The target is glutathione peroxidase from Alphaproteobacteria.

Target sequence: MAAERVHGLEFPGIDGEALDLDRFEGQPLLLANTASRCGFTQQYAALQDLWQRYRDQGLVVIGMPSGDFNQELADAEAIRSFCEVNFGIDFPMTDKLATRGPDRHPFFAAVEAQLGAAALPRWNFHKYLVDRDGNLVAAWPSQVRPDSAEIRRAIQSVL

Starting minibinder: SLNDEFVEKVRQRIPDIGKYAKENGLDKEKVLDKYMRKVLSKLYKAEAPSDVFDRVLDAYEEVLSQ

Modelled complex:
Amino acid sequence: MAAERVHGLEFPGIDGEALDLDRFEGQPLLLANTASRCGFTQQYAALQDLWQRYRDQGLVVIGMPSGDFNQELADAEAIRSFCEVNFGIDFPMTDKLATRGPDRHPFFAAVEAQLGAAALPRWNFHKYLVDRDGNLVAAWPSQVRPDSAEIRRAIQSVL
Amino acid sequence: SLNDEFVEKVRQRIPDIGKYAKENGLDKEKVLDKYMRKVLSKLYKAEAPSDVFDRVLDAYEEVLSQ
């Protein structure tokens, strides 16, 4: 029954190595489900800006690519190359994840358990804020820009 | 900003696209996601209010559940 702490979760990394979040123990996290061919891809630039702005204060930005809305590239190297070349992304990224259905990554089960079903991704670029203790504290739907005042205030509240 | 007429046309077209996909043996989700990419990109560019996104996504999810 107890919701799993996000820092206890294991992810496949986009580079083929595991991306275990316990390496970020004690750090707040901002996670987003992403897709390279989505009309919202300018949000990559905003996420990178947040990463650059807050990384020295402990924030970790994490991208979670997914093909669930049919807007992602076929393989991890293509995704990685697209993000680096077009947006200069250097924050951690997972390999492609399922966001729904029986094979969804446990992160999305934690979202549902801690924030409710309404916080599950309805489209690409849903954002999730995790506090330093590993608890999900906020979520924002696709249309809310990562650099909005609302998200910046929430980040500051967990720094 | 987008008007209610545009949003209502989109909401009516979403089930039509779902029906088209079924009638032609196509993957409903893939066909609909292609349309949704266009619509949601326009709404995002226009900085439409969140309730407009919700109304469009509600129709999308309703058709997917059928």
């Amino acid at each position: 029954m107890a919701a799993e702490r996000v820092h206890g979760l294991e992810f496949p990394g986009i580079d083929g190595e595991a991306l275990d979040l316990d390496r970020f123990e004690g750090q707040p996290l901002l996670l987003a489900n992403t897709a390279s061919r989505c009309g919202f891809t300018q949000q990559y630039a905003a996420l990178q800006d947040l990463w650059q702005r807050y990384r020295d204060q402990g924030l970790v930005v994490i991208g979670m690519p997914s093909g669930d809305f049919n807007q992602e590239l076929a393989d991890a190297e293509a995704i990685r190359s697209f993000c680096e070349v077009n947006f200069g992304i250097d924050f951690p990224m997972t390999d492609k994840l399922a966001t729904r259905g029986p094979d969804r990554h446990p992160f999305f089960a934690a979202v549902e358990a801690q924030l409710g079903a309404a916080a599950l991704p309805r489209w690409n670029f849903h954002k999730y804020l995790v506090d330093r203790d590993g608890n999900l504290v906020a979520a924002w739907p696709s249309q809310v820009r990562p650099d909005s005042a609302e998200i910046r205030r929430a980040i500051q509240s967990v720094l | 900003s987008l008007n209610d007429e545009f949003v209502e046309k989109v909401r009516q077209r979403i089930p039509d696209i779902g029906k088209y996909a079924k009638e032609n043996g196509l993957d409903k989700e893939k066909v609909l996601d292609k349309y949704m990419r266009k619509v949601l990109s326009k709404l995002y560019k226009a900085e439409a209010p969140s309730d407009v996104f919700d109304r469009v996504l509600d129709a999308y999810e309703e058709v997917l559940s059928q």

Every structure and binding outcome here is a computational prediction, and none comes from an experiment.

Are S41Y and S50Y together likely to hurt the starting design's interaction with the target?

Result: Yes, predicted binding falls sharply. The binder's Ser41 only grazes target Gly39 and Phe40, while its Ser50 hydrogen bonds to target Gln143. With tyrosines in both places, the model finds no reliable pose. The large rings may not fit where serines did, though either change could be responsible. The starting design remains the current lead.

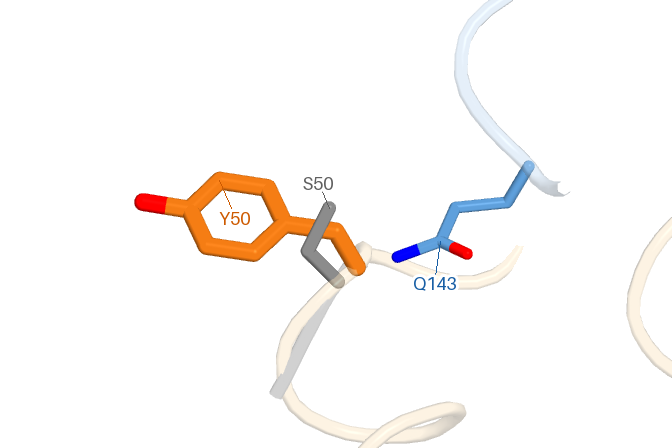
S50Y laid onto the earlier pose near target Gln143, with the old side chain in gray, the new one in orange and the target in blue. Throughout, dashed lines are the polar contacts of just the one model drawn; a bond that most other predictions lack is treated as absent in the text.

What is the effect of F53S on binding?

Result: Strongly negative, by prediction. Phe53, on the binder's third helix, rests against target Gln143, and the serine variant has no dependable pose. A small polar group probably cannot replace the ring's broad packing surface.

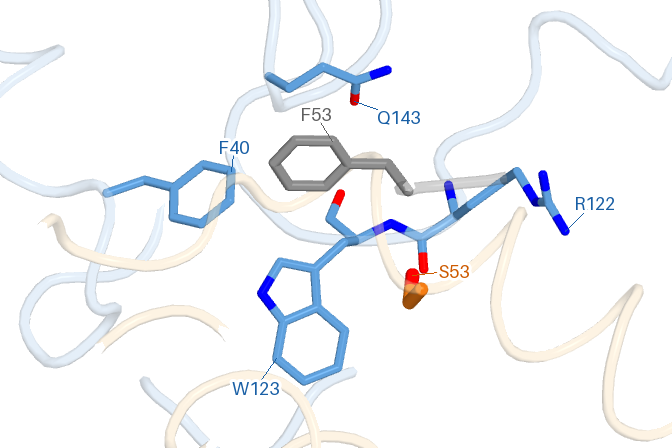
F53S laid onto the earlier pose, with target Phe40, Arg122, Trp123 and Gln143.

Does combining D54K and Y60W reduce binding?

Result: Yes, the computed loss is large. In the current lead, Asp54 forms a salt bridge with target Arg122 and Tyr60 lies against target Trp123. The variant cannot be placed with confidence. Lysine would put a positive charge near the arginine and tryptophan adds bulk, but this step cannot separate their effects.

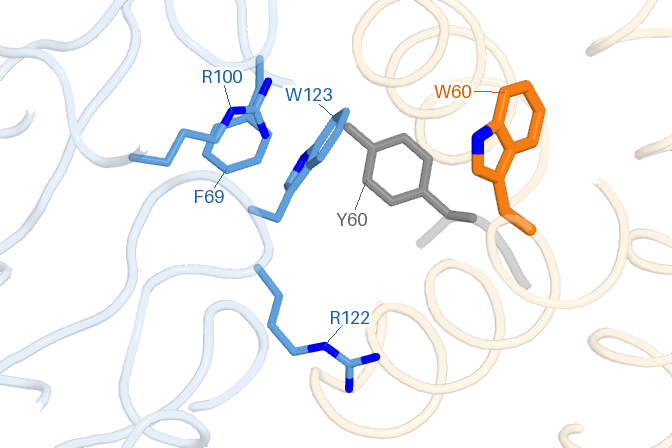
Y60W laid onto the earlier pose, with target Phe69, Arg100, Arg122 and Trp123.

Is the variant with L40G and L57M an improvement or a regression over the current lead?

Result: A large predicted regression. The binder's Leu40, on the second helix, nestles against target Phe40 and Trp123, whereas glycine barely reaches Phe40. Met57 keeps the leucine's contact with target Arg122 and adds Trp123. Some packing appears elsewhere, but binder Tyr44 and Ser50 lose their hydrogen bonds to target Gln43 and Gln143. Glycine is the likelier culprit, since it removes hydrophobic surface and tends to loosen helices, though the changes come together.

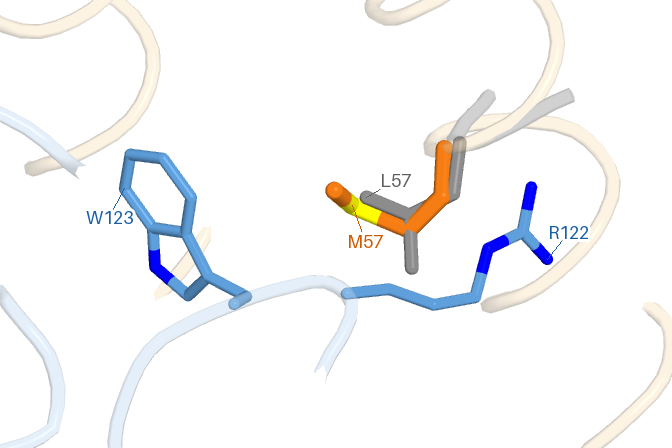
L57M beside target Arg122 and Trp123.

Is M36F likely to hurt the interaction?

Result: Yes, the model expects weaker binding. The binder's Met36 packs against target Trp123, which the phenylalanine hardly meets. One helical turn away, binder Asp33 also loses its packing with target Phe69 and Trp123 and its backbone hydrogen bond with Gln71. A flexible chain seems to settle here better than a rigid ring.

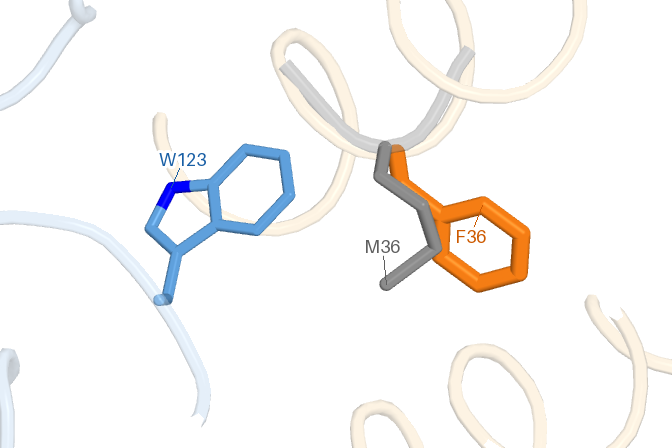
M36F beside target Trp123.

What does L40A do to binding?

Result: The predicted effect is strongly negative. Trimming the binder's Leu40 to alanine removes most of the side chain that meets target Phe40 and Trp123, and no convincing pose remains. Alanine suits helices well, so this lone change suggests that the leucine's hydrophobic bulk is what matters.

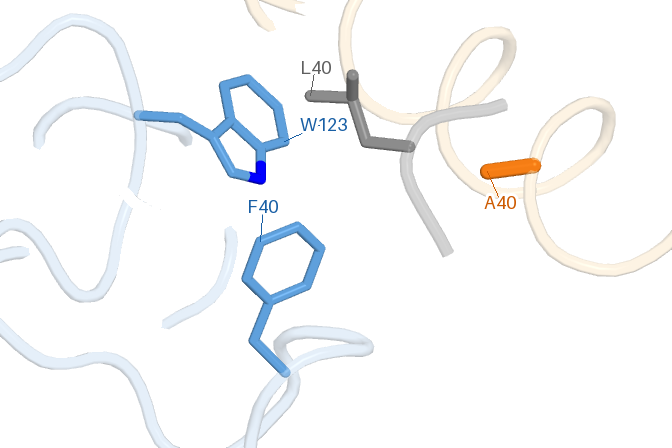
L40A laid onto the earlier pose, with target Phe40 and Trp123.

Do E29Y and L57R together reduce binding?

Result: Yes, they lower predicted binding. The binder adopts a different pose, in which Tyr29 just brushes target Gly39 and the salt bridge from Glu29 to target Arg100 is gone. Where Leu57 leaned on target Arg122, Arg57 hydrogen bonds to that residue's backbone and packs against Phe69 and Trp123, but it also sits near the positive Arg100. Losing an acid and adding a base probably suits this arginine-rich surface poorly.

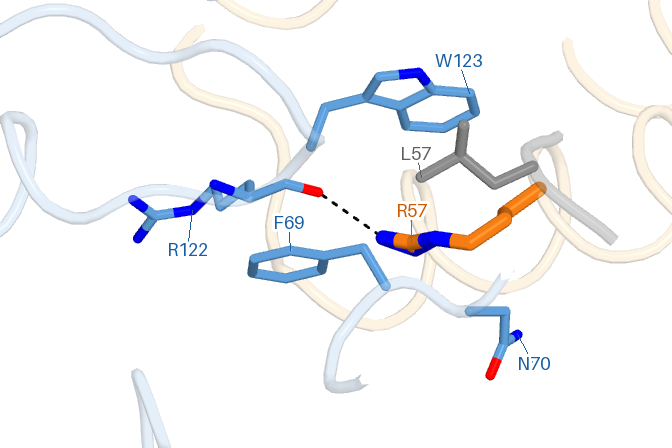
L57R with the old binder laid onto the new pose, showing target Phe69, Asn70, Arg122 and Trp123.

Does the G18A and Y60M variant improve on the current lead or fall behind it?

Result: Neither, as it is predicted to perform on par. Position 18, on the binder's first helix, has no lasting target contact either way. Met60 gives up the tyrosine's packing against target Trp123, which suggests that this contact is dispensable. Neither change is kept.

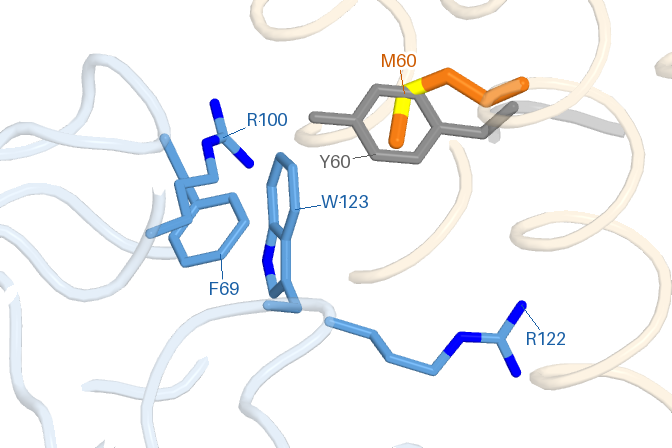
Y60M with target Phe69, Arg100, Arg122 and Trp123.

Would D33W be expected to harm the interaction?

Result: Yes, it likely does. The binder's Asp33 fits against target Phe69, Asn70 and Trp123, with a hydrogen bond to Asn70 and a backbone hydrogen bond with Gln71. Tryptophan merely packs against Asn70 and Gln71. This target loop appears to prefer a compact polar partner.

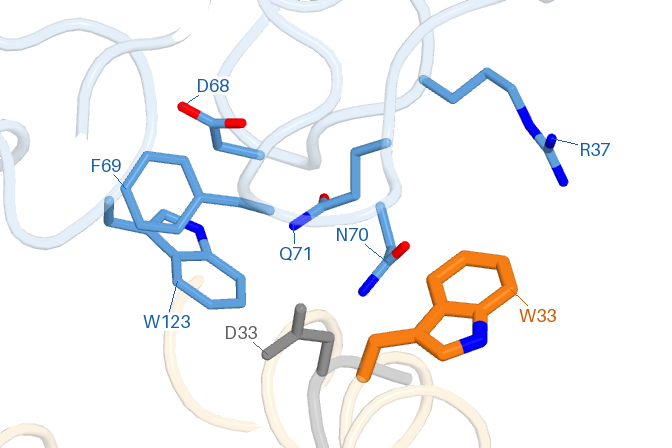
D33W with target Arg37, Asp68, Phe69, Asn70, Gln71 and Trp123.

What is the modelled effect of E61D?

Result: Neutral. The shorter acid at binder position 61 still forms the salt bridge with target Arg122, so its length seems to matter little. Binder Asp33 loses its backbone hydrogen bond with target Gln71 at no evident cost. The current lead keeps Glu61.

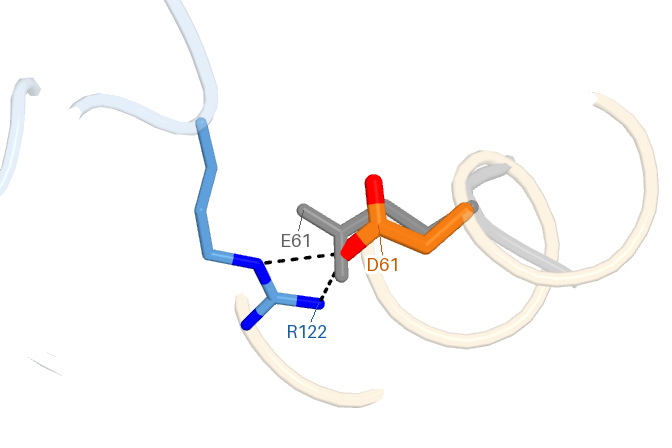
E61D beside target Arg122.

Does D33N reduce binding?

Result: No, it increases predicted binding. The binder's Asn33 keeps all the aspartate's contacts and adds a hydrogen bond to the backbone of target Phe69. Binder Tyr44 also gains one to target Arg145. Asparagine is about the size of aspartate, but its amide can donate a hydrogen bond to a backbone carbonyl, which plausibly explains the gain. This variant becomes the current lead.

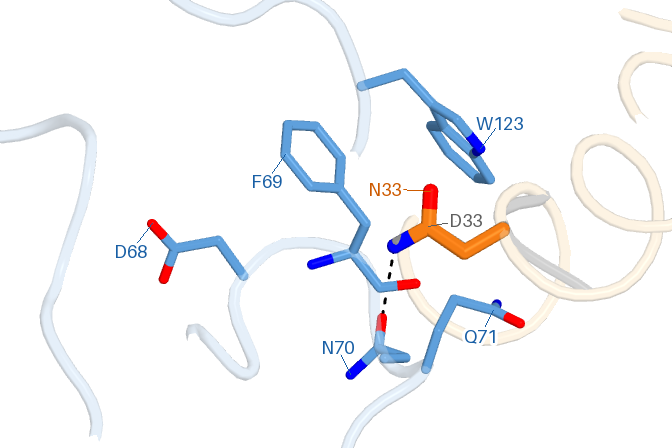
D33N with target Asp68, Phe69, Asn70, Gln71 and Trp123.

Is adding R37N and E47D an improvement or a regression?

Result: A predicted improvement. The binder's Arg37 hydrogen bonds to the backbone of the target's own Arg37, and both packs against and hydrogen bonds to target Gln71. Asn37 preserves all this and adds a hydrogen bond to the backbone of target Gly39. Binder position 47, in a loop, only skims target Arg145 with either acid. The contacts point toward the asparagine, but the changes are tested as a pair, and both join D33N in the current lead.

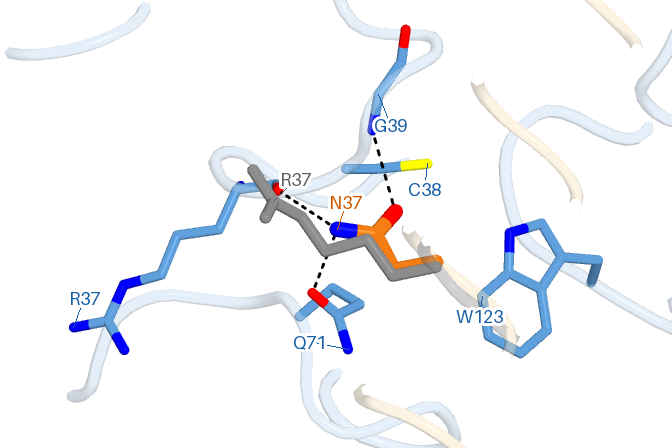
R37N with target Arg37, Cys38, Gly39, Gln71 and Trp123.

Is D54E likely to weaken the interaction?

Result: No, it probably stays about the same. The longer acid loses Asp54's salt bridge and scarcely meets target Arg122, while binder Ser50 picks up packing against target Gln143. The binder's Asp58 and Glu61 still pair with Arg122, which may make the lost bridge expendable. Asp54 stays.

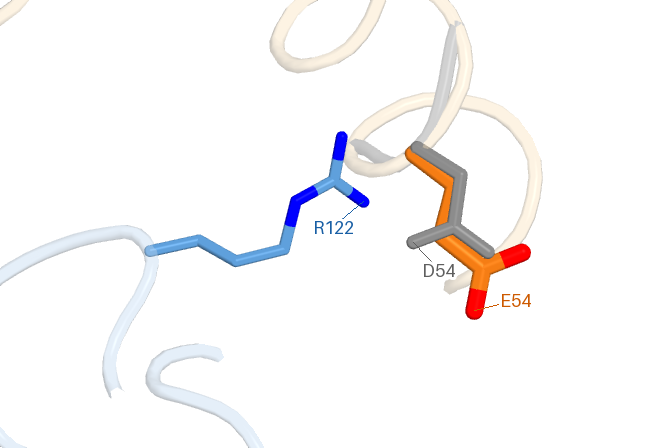
D54E beside target Arg122.

What is the effect of F53Y?

Result: Neutral, according to the model. Tyrosine at binder position 53 packs against target Gln143 just as phenylalanine does. Set beside the serine result, this suggests that the ring matters and an extra hydroxyl does not. The current lead is unchanged.

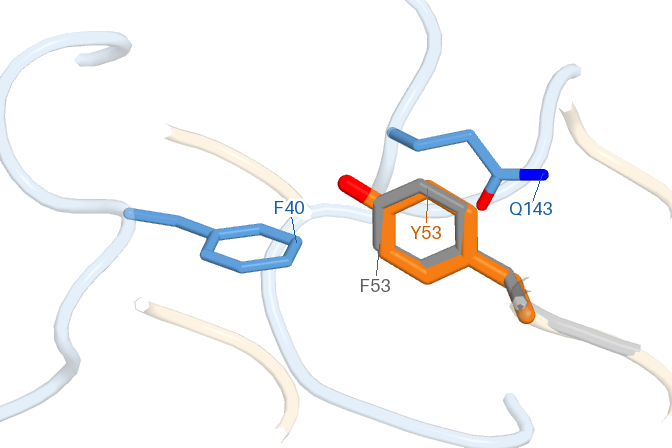
F53Y with target Phe40 and Gln143.

Do D58P and E61D together reduce binding?

Result: Yes, predicted binding drops steeply. Asp61 retains its salt bridge to target Arg122, but Pro58 loses the one Asp58 made, and binder Asp54 and Leu57 also lose their hold on that arginine. Binder Asn37 gains packing on target Trp123 but drops its hydrogen bond to the backbone of target Arg37. Since E61D alone was neutral in the starting design, the likely cause is proline distorting the third helix.

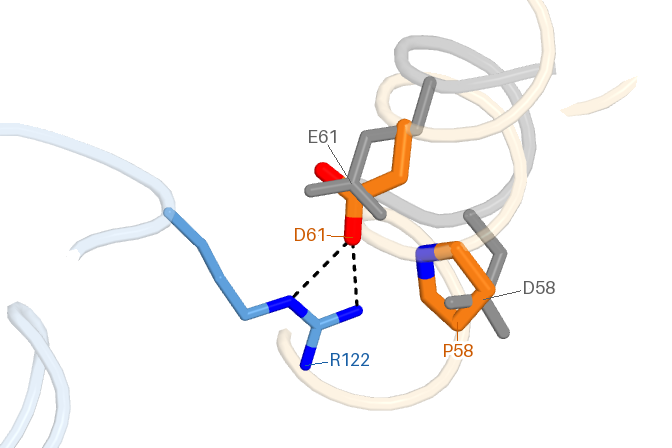
D58P and E61D beside target Arg122.

Is the D47E and F53Y variant better or worse than the current lead?

Result: Neither, as computed binding is about level. The binder's restored Glu47 remains at the fringe of target Arg145, and Tyr53 again rests on target Gln143. With F53Y neutral by itself, the choice of acid at 47 seems unimportant, which points to R37N as the source of the earlier pair's gain. Neither change is adopted.

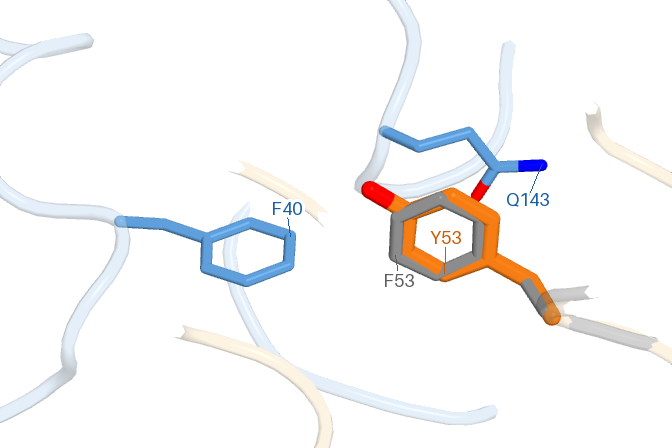
F53Y in the paired variant, with target Phe40 and Gln143.

Are I17V and Y60W likely to hurt the interaction?

Result: No, it is expected to hold about steady. Position 17, on the binder's first helix, makes no stable target contact before or after. Trp60 keeps the packing on target Trp123 and adds Phe69, and binder Asn37 now touches target Cys38, without a net gain. Tolerance of tryptophan here suggests that D54K drove the earlier loss, although the surrounding design differs. The current lead stands.

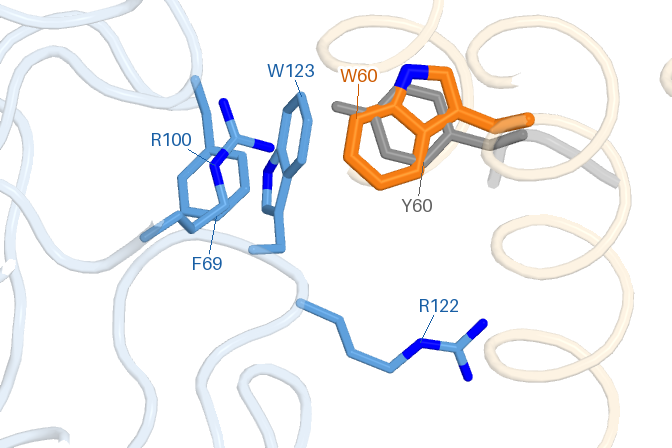
Y60W with target Phe69, Arg100, Arg122 and Trp123.

The best design overall carries D33N, R37N and E47D. It has a confidently modelled interface and is predicted to bind far better than the start.

Final sequence: SLNDEFVEKVRQRIPDIGKYAKENGLDKEKVLNKYMNKVLSKLYKADAPSDVFDRVLDAYEEVLSQ

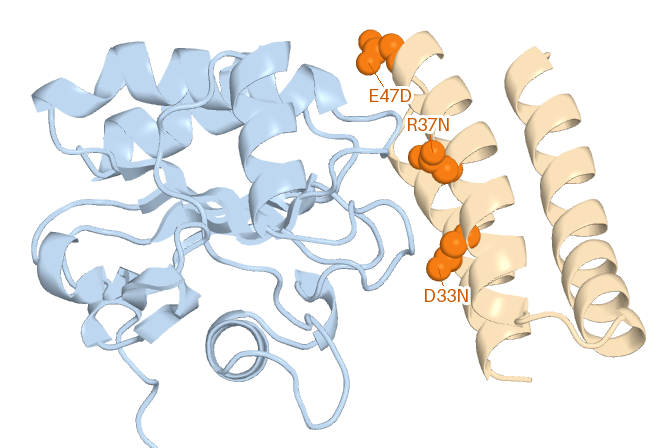
The final complex, with the target in pale blue, the binder in pale orange and side chains that differ from the start as orange spheres.

For this target, the predictions favor a hydrophobic center on the binder: Leu40 against target Phe40 and Trp123, flexible Met36 against Trp123, and an aromatic ring at 53 against Gln143. Beside it, they favor small neutral amides at binder positions 33 and 37, which hydrogen bond to the target's loop backbone at Phe69, Arg37 and Gly39. Binder Tyr44, never varied, contacts target Gln43 and Arg145, and Ser50 hydrogen bonds to Gln143.

The predictions also favor keeping acids opposite the target's arginines, with Glu29 facing Arg100 and positions 54, 58 and 61 joining Leu57 around Arg122. Binder positions 17, 18, 47 and 60 appear tolerant of the substitutions tried. They argue against shrinking 40 or 53 and against bulky rings at 33 or 36. On the evidence of paired changes, it also seems best to avoid tyrosines at 41 and 50 together, positive charges at 54 or 57, and proline within the third helix.